Changing a nanobody at the surface of a pterin synthase

The starting design is a 118-residue nanobody set against 6-carboxy-5,6,7,8-tetrahydropterin synthase from Parvularcula. The structures and binding effects described here may be plausible, but all are computed and none is measured.

Target sequence: MFEQRYRFHFEAAHQLGANVQDKEHPYAHVHGHSFEVYLILRGEELGPKGWLTDFSRVRQTADDIHALLDHRYLNDIEGLELPTLERLALFIFEKAKPALEKLAAVEVNRPSLGEQVRYEA

Starting nanobody: QVQLVETGGGLVQPGGSLKLSCAASGSISFIMASGWYRQAPGKQRELVATMITERRIHSEDSVKGRFTISRDNAKNTVYLQMNSLKPEDTAVYYCNALIHSGEFENYWGQGTQVTVSS

Modelled complex:
Amino acid sequence: MFEQRYRFHFEAAHQLGANVQDKEHPYAHVHGHSFEVYLILRGEELGPKGWLTDFSRVRQTADDIHALLDHRYLNDIEGLELPTLERLALFIFEKAKPALEKLAAVEVNRPSLGEQVRYEA
Amino acid sequence: QVQLVETGGGLVQPGGSLKLSCAASGSISFIMASGWYRQAPGKQRELVATMITERRIHSEDSVKGRFTISRDNAKNTVYLQMNSLKPEDTAVYYCNALIHSGEFENYWGQGTQVTVSS
């Protein structure tokens, strides 16, 4: 069994919890973070060139997902209206899986907070 | 290193218009959220309008329909279009923004005076 891991990050903001806004500081509940993502691929068989999956395909998939998420207010993205780490991990998995048949898991971290979620298919 | 500078204030007659600008300078990646506040003499600073995205804009009832917040991301500049100005709008206007410049932080400008009087 082989495992490939590919890491990327993006910068985004979100709002979680109660939707009651502080009228004196209405965006005080909007939080910006660096998110770190791992795409995790697994399989037993290597291709003719000796790899599980070409990392250039993995990198392109990550770049496509980065373009969906980076510099965004996550709550405005369809499917991420409540952008918990769990929902973000699932969203990224569903976006990446069609291009990466051996995708087995997605990990999403907020390194500044020491928080991590892993979605395993 | 990151600074917000407001311009466009001044003296205007009731019913007049002004457009305030708030330019962000320094090593900036992007502005995530922004807002305008005002403080009249002897009063606490109060919210005027906010913009997270083009689809998430809020204005206080006292200025709704008269003031419009907007942002030009290419210029890193936030605007407040102020129409139908009243003497009650007389205040120092401050901008605030959540900016990414390696990390996310909130910044305040130093303010620009708006005076509405005959």

Residues are numbered sequentially along each chain, not by an antibody scheme. All three binding loops, the CDRs, reach the target. CDR1 and CDR3 meet the strands carrying its Glu11 and His33, while CDR2 lies against its Tyr73 and the helix bearing Asp76. A target loop containing Pro26 and Tyr27 touches all three CDRs and the nanobody's framework.

Each step makes one or more replacements in the parent, the best nanobody so far, and is compared with that parent.

1. What happens to binding when the nanobody carries Ile52Tyr? Ile52, in CDR2, rests against the target's Val30 and Tyr73. Result: Binding probably deteriorates sharply, and the starting design remains the parent. The variant has no reliable placement on the target. A long aromatic side chain may not fit where the compact isoleucine sits.

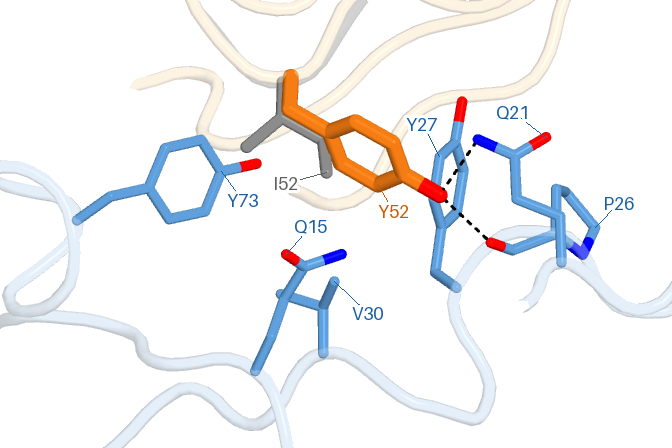
Ile52Tyr near the target's Tyr27, Val30 and Tyr73, with the old side chain in gray, the new one in orange and target residues in blue. Here and below, any dashes link polar atoms that lie close in one sampled model; the text counts only contacts that most of the models share.

2. Do Phe30Met, Arg56Lys and Phe104Leu together impair binding? Phe30 in CDR1 touches the target's Glu11 and His71. Arg56 in CDR2 lies against its Tyr73 and forms a salt bridge with Asp76, while Phe104 in CDR3 covers its Glu11, Ala12, Gly32 and His33. Result: Yes, predicted binding is severely impaired, and the parent stays. No dependable complex emerges. Each replacement keeps the greasy or positive character of the original, so shape may matter too, though no single one can be blamed.

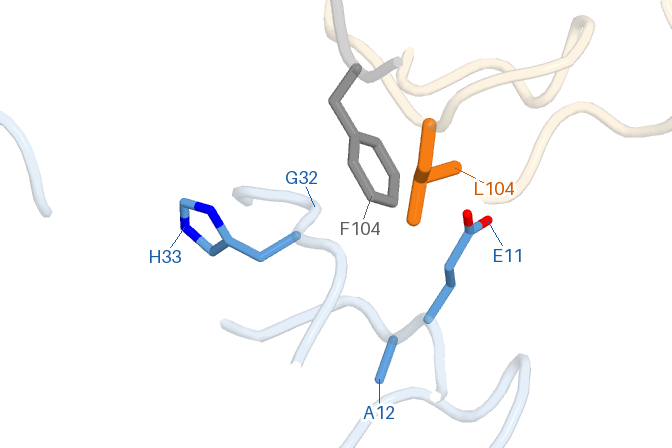
Phe104Leu beside the target's Glu11, Ala12, Gly32 and His33.

3. Is binding tighter, looser or the same with Phe30Tyr and Thr53Ser? Phe30 meets the target's Glu11 and His71, and Thr53 in CDR2 touches its Tyr73 and hydrogen-bonds to Asp76. Result: Looser, by prediction, so neither is kept. One replacement adds a hydroxyl and the other removes a methyl, and with the variant's position uncertain, the contacts cannot say which matters.

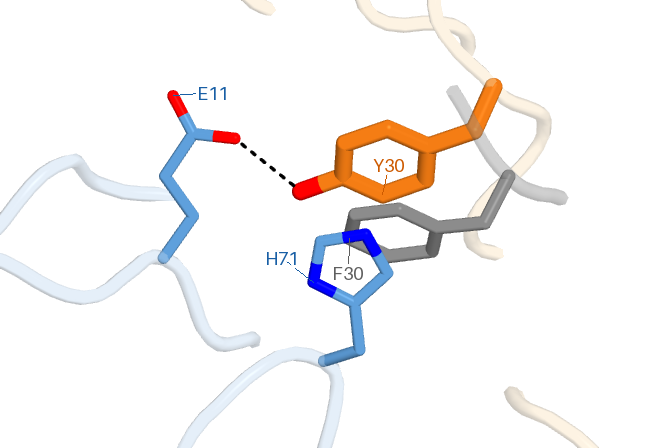
Phe30Tyr with the target's Glu11 and His71.

4. How does binding respond to Phe30Met, Gly35Asp and Thr50Asp? Phe30 contacts the target's Glu11 and His71, Gly35 in CDR1 only grazes its Tyr27, and Thr50 in CDR2 sits against its Pro26 and Tyr27. Result: Binding probably deteriorates, and the parent is unchanged. The model finds no convincing arrangement. Two carboxylates could be costly to bury against proline and tyrosine rings, although losing the phenylalanine may also contribute.

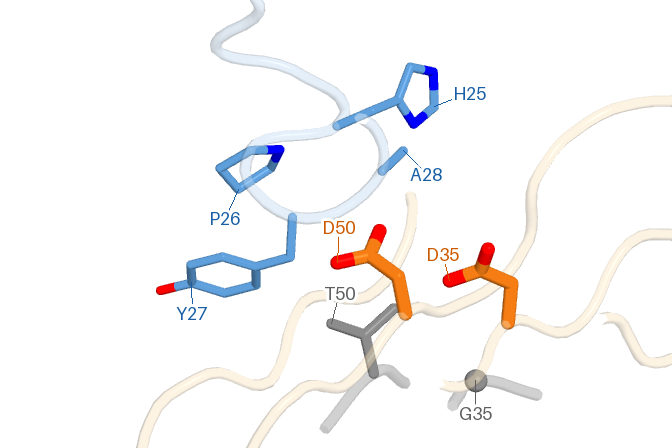
Thr50Asp and Gly35Asp near the target's Pro26 and Tyr27.

5. Does Phe104Gln impair binding? The ring of Phe104 lies across the target's Glu11, Ala12, Gly32 and His33. Result: No, it improves predicted binding, and this variant becomes the parent. Gln104 hydrogen-bonds to the backbone of the target's Gly32, and the nanobody's Ser29 gains hydrogen bonds to Glu11 and His71. Meanwhile, framework Leu47 loses the target's Pro26, and the nanobody's Asn96 gives up some contact with Tyr27. The exposed backbone around Gly32 seems to suit an amide, which can hydrogen-bond where a hydrocarbon side chain cannot.

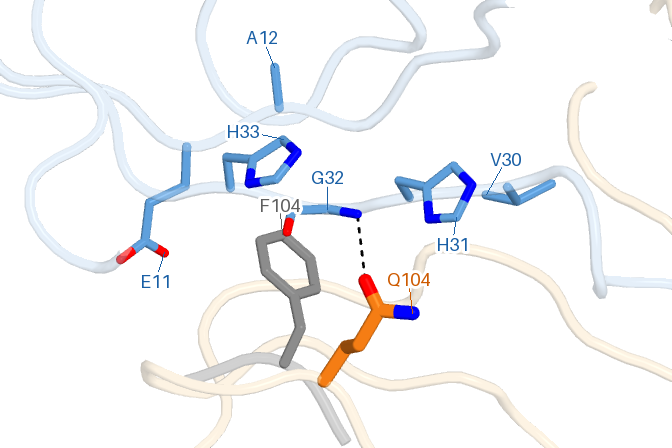
Phe104Gln among the target's Glu11, Val30, Gly32 and His33.

6. What is the verdict on Arg56Ser: tighter, looser or the same? Arg56 leans on the target's Tyr73 and pairs with its Asp76. Result: Much looser in the prediction, so arginine stays. The variant cannot be placed with confidence. Serine is short and uncharged, and presumably supplies neither the salt bridge nor the broad contact with the ring.

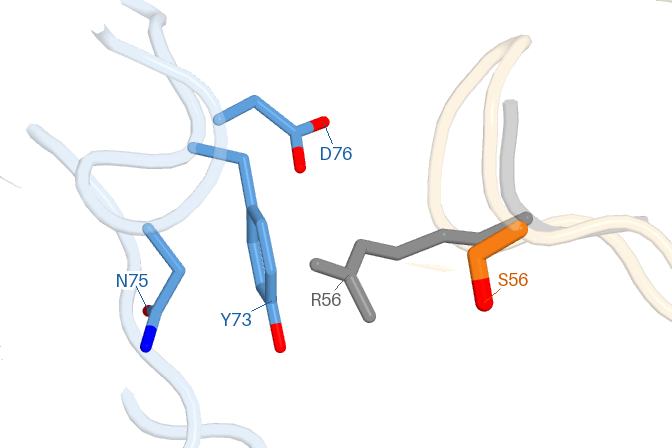
Arg56Ser near the target's Tyr73, Asn75 and Asp76.

7. What does Asn96Leu do to binding? Asn96, in CDR3, hydrogen-bonds to the target's Tyr27. Result: Binding probably deteriorates, and asparagine is retained. Leu96 nestles against the target's Pro26 and Tyr27, and the nanobody's Gln104 gains a hydrogen bond to the backbone of Val30. These gains apparently do not repay the lost bond to Tyr27, as leucine is about the size of asparagine but has no polar group.

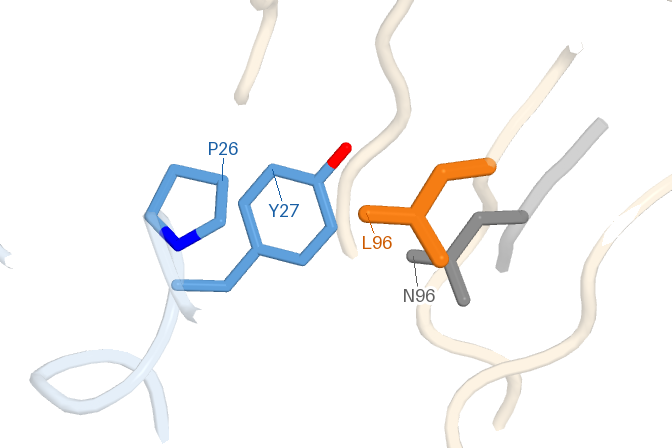
Asn96Leu beside the target's Pro26 and Tyr27.

8. Do Phe30Ser and Met32Leu weaken binding? In this parent, Phe30 spans the target's Glu11, Ala12, Ala13 and His71, and its CDR1 neighbor Met32 lies along Ala13, Val30, His31 and Gly32. Result: Yes, a large loss is predicted, and both are dropped. No trustworthy bound structure appears. Serine removes most of the contact surface at position 30, which may be enough to obscure any effect of the leucine.

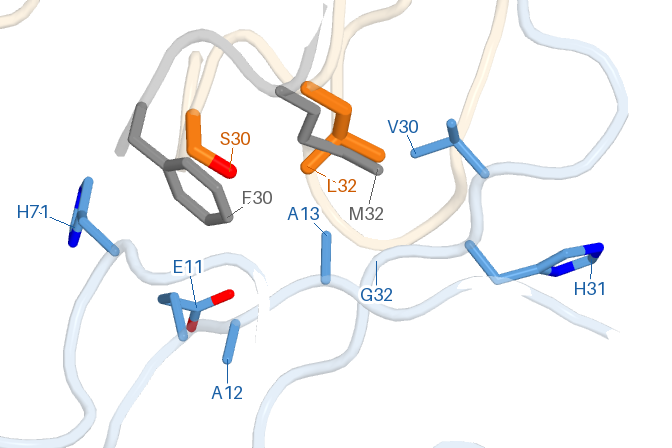
Met32Leu and Phe30Ser with the target's Glu11, Ala13, Val30 and His71.

9. Tighter, looser or the same with Phe30Ala and Arg56Gln? Phe30 covers the target's Glu11 to Ala13 and His71, while Arg56 engages its Tyr73 and Asp76. Result: Predicted to be far looser, so the parent stands. How the variant would sit is unresolved. Alanine lacks the ring and glutamine lacks the charge, so two separate parts of the interface may suffer at once.

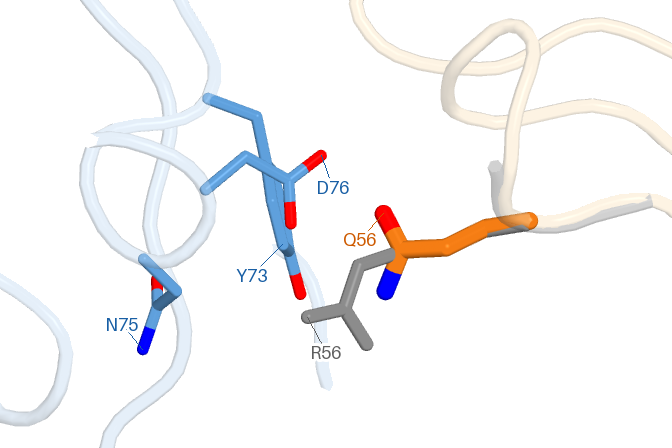
Arg56Gln, laid onto the earlier design's pose, near the target's Tyr73, Asn75 and Asp76.

10. What happens when the nanobody carries Phe30Ser and Met32Ile? Phe30 touches the target's Glu11 to Ala13 and His71, and Met32 touches its Ala13 and Val30 to Gly32. Result: Binding probably deteriorates greatly, and neither is carried forward. Again there is no reliable placement. The resemblance to step 8 casts suspicion on the shared serine, though both branched side chains might also fit less well than flexible methionine.

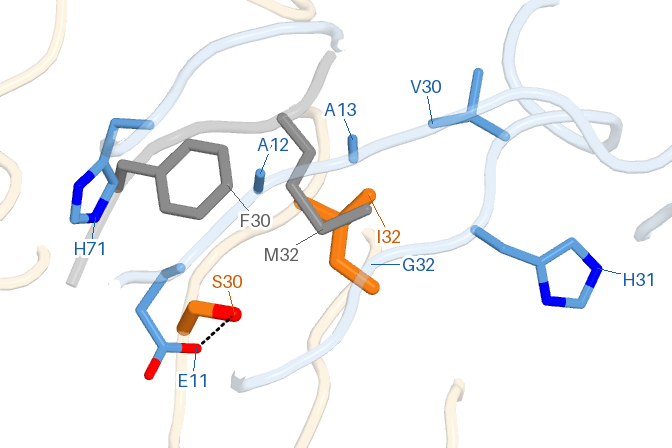
Met32Ile and Phe30Ser near the target's Ala13, Val30, His31 and His71.

11. Do Thr50Ser and His100Lys impair binding? Thr50 rests on the target's Pro26 and Tyr27. His100, in CDR3, now touches the target's Glu11 and His33 and hydrogen-bonds to its Ser34. Result: No, predicted binding improves, and both enter the parent. Ser50 keeps the threonine's partners, while Lys100 lies along the target's Glu11, Gly32 and His33 and forms a salt bridge with Glu11. Among other shifts, the nanobody's Leu47 moves from the target's Lys23 to Pro26, its Asn96 regains a backbone hydrogen bond to Tyr27, and its Glu60 loses a salt bridge to Lys23. Lysine is more reliably positive than histidine, so the new charge pair is a plausible cause, but neither replacement is tested alone.

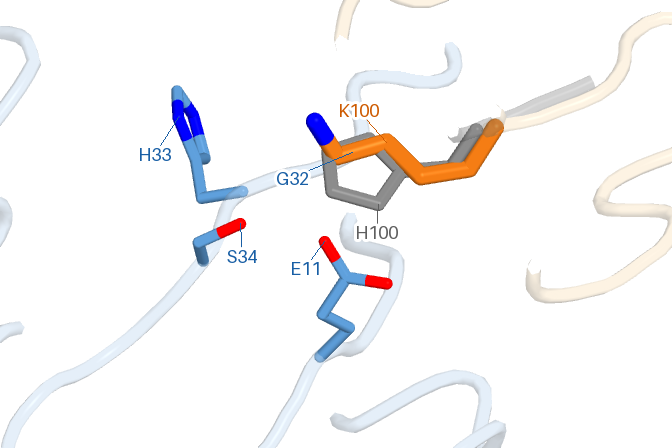
His100Lys with the target's Glu11, Gly32, His33 and Ser34.

12. What is the verdict on Ile52Leu, Ala97Thr and Leu98Lys? Ile52 contacts the target's Tyr27, Val30 and Tyr73. In CDR3, Ala97 just brushes the target's Tyr27, and Leu98 presses against Tyr27 and Val30. Result: Looser, as modelled, so the parent is kept. Leu52 holds the same partners and adds a backbone hydrogen bond to Tyr27, Thr97 makes no lasting contact, and Lys98 hydrogen-bonds to the target backbone at Tyr27, Ala28 and Val30. The nanobody's Met32 loses the target's Val30 and His31, and its Asn96 loses the backbone bond to Tyr27. The new polar contacts may be a poor trade for snug hydrophobic ones.

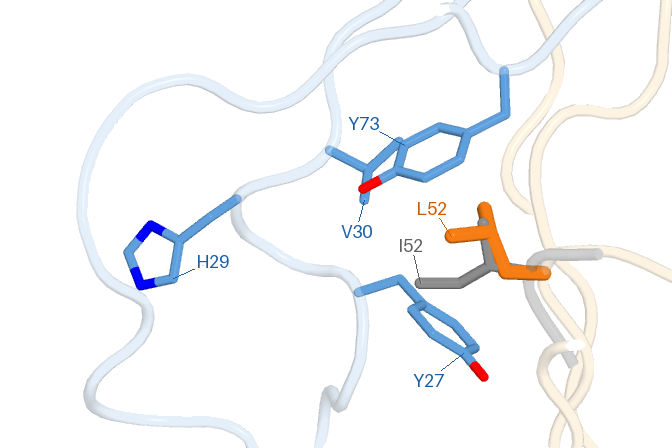
Ile52Leu beside the target's Tyr27, Val30 and Tyr73.

13. How does binding change with Gly35Ile, Ile52Val and Leu98Trp? Gly35 lightly touches the target's Tyr27, while Ile52 and Leu98 both lie against Tyr27 and Val30, with Ile52 also reaching Tyr73. Result: Binding probably deteriorates steeply, and all are discarded. No credible complex is found. Added bulk at positions 35 and 98 could crowd the target's Tyr27, and valine could leave a gap, but these effects cannot be separated.

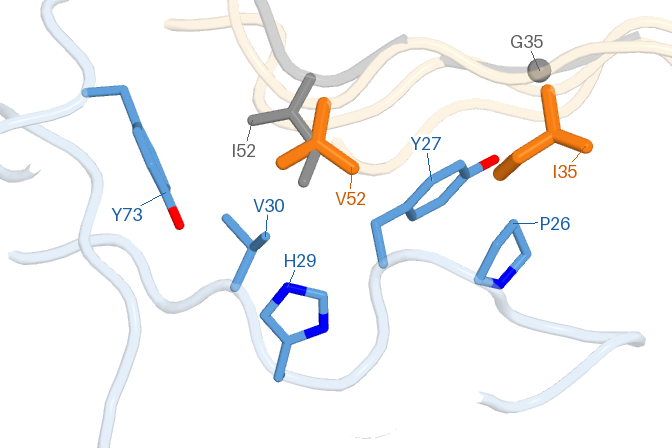
Ile52Val and Gly35Ile, laid onto the earlier design's pose, near the target's Tyr27, Val30 and Tyr73.

14. Do Thr53Ser, Arg55Tyr and Ser101Ala harm binding? Thr53 touches the target's Tyr73 and hydrogen-bonds to its Asp76. Arg55, also in CDR2, only skims Asp76, and Ser101 in CDR3 has no consistent partner. Result: No, binding is predicted to improve, and all three join the parent. Ser53 keeps the bond to Asp76 but leaves Tyr73, Tyr55 settles against Asp76, and Ala101 remains out of steady contact. The nanobody's Arg56 adds a hydrogen bond to the backbone of the target's Asn75. CDR2 may fit the helix better, though the credit belongs to the set. Serine's acceptance here also suggests that Phe30Tyr was the liability in step 3.

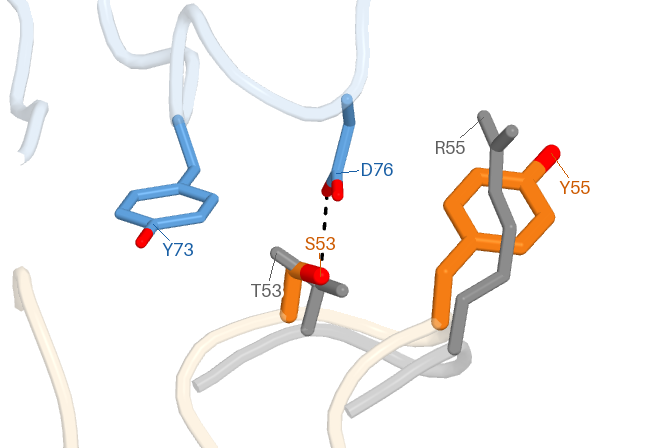
Thr53Ser and Arg55Tyr beside the target's Tyr73 and Asp76.

15. Is binding tighter, looser or the same with Phe30Ser alone? Phe30 still covers the target's Glu11, Ala12, Ala13 and His71. Result: Far looser by prediction, so phenylalanine stays. The variant has no well-defined position on the target. This isolates the replacement shared by steps 8 and 10, and suggests that a small polar side chain cannot stand in for the ring's broad surface.

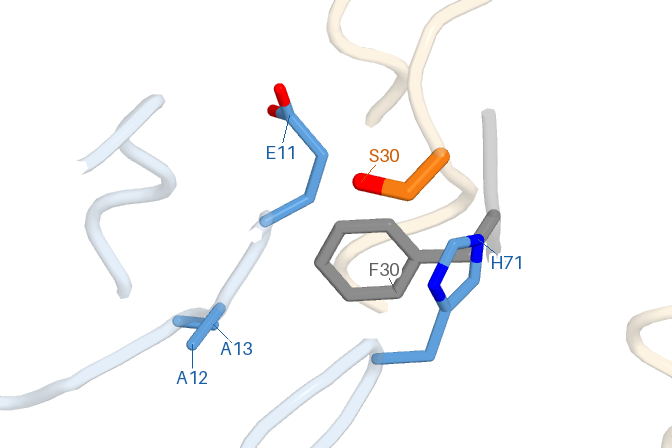
Phe30Ser with the target's Glu11, Ala12, Ala13 and His71.

16. What happens to binding with Phe30Arg and Arg56Tyr? Phe30 lies over the target's Glu11 to Ala13 and His71. Arg56 touches its Tyr73, bonds to the Asn75 backbone and pairs with Asp76. Result: Binding probably deteriorates badly, and the parent stays. No dependable pose emerges. Both newcomers are large, but size seems insufficient when one site loses its ring and the other its charge.

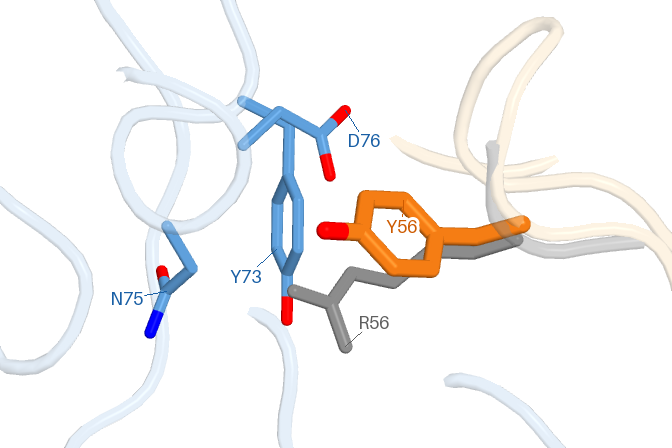
Arg56Tyr, laid onto the earlier design's pose, near the target's Tyr73, Asn75 and Asp76.

The best design overall comes from step 14 and carries Thr50Ser, Thr53Ser, Arg55Tyr, His100Lys, Ser101Ala and Phe104Gln. It is predicted to bind far better than the start, with a confidently modelled interface.

Final nanobody: QVQLVETGGGLVQPGGSLKLSCAASGSISFIMASGWYRQAPGKQRELVASMISEYRIHSEDSVKGRFTISRDNAKNTVYLQMNSLKPEDTAVYYCNALIKAGEQENYWGQGTQVTVSS

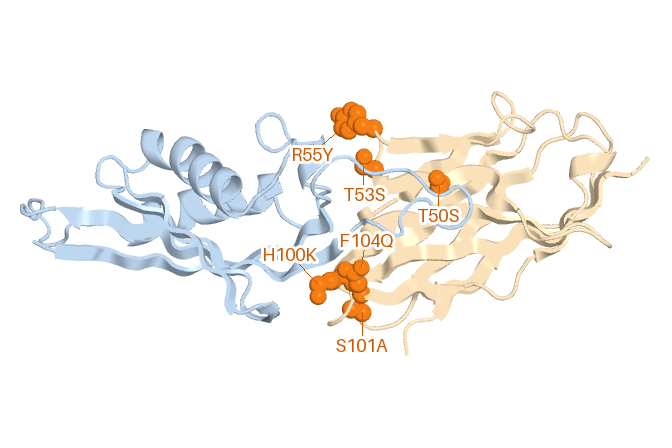
The whole final complex, with the target in pale blue, the nanobody in pale orange and side chains that differ from the start as orange spheres.

What does this target want from a binder? Along its strands, the predictions favor a phenylalanine at binder position 30 over Glu11 to Ala13 and His71, and a glutamine at 104 to bond with the backbone at Val30 and Gly32. The best design also has Met32 alongside and Lys100 paired with the target's Glu11, though neither is tested in isolation.

Around the target's Tyr27 and Val30, the predictions favor medium-sized hydrophobic side chains at binder positions 52 and 98, small residues at 35 and 50, and the hydrogen bond from Asn96. At the target's Tyr73 and Asp76, they favor the binder's Arg56, supported by a hydroxyl at 53 and, in the best design, Tyr55.

The clearest things to avoid are replacing the binder's Phe30 or Arg56, since every variant that does so fares worse, putting tyrosine at 52, and trading Asn96 for a hydrophobic residue. On the less direct evidence of combined replacements, the predictions also discourage extra bulk or charge against the target's Tyr27.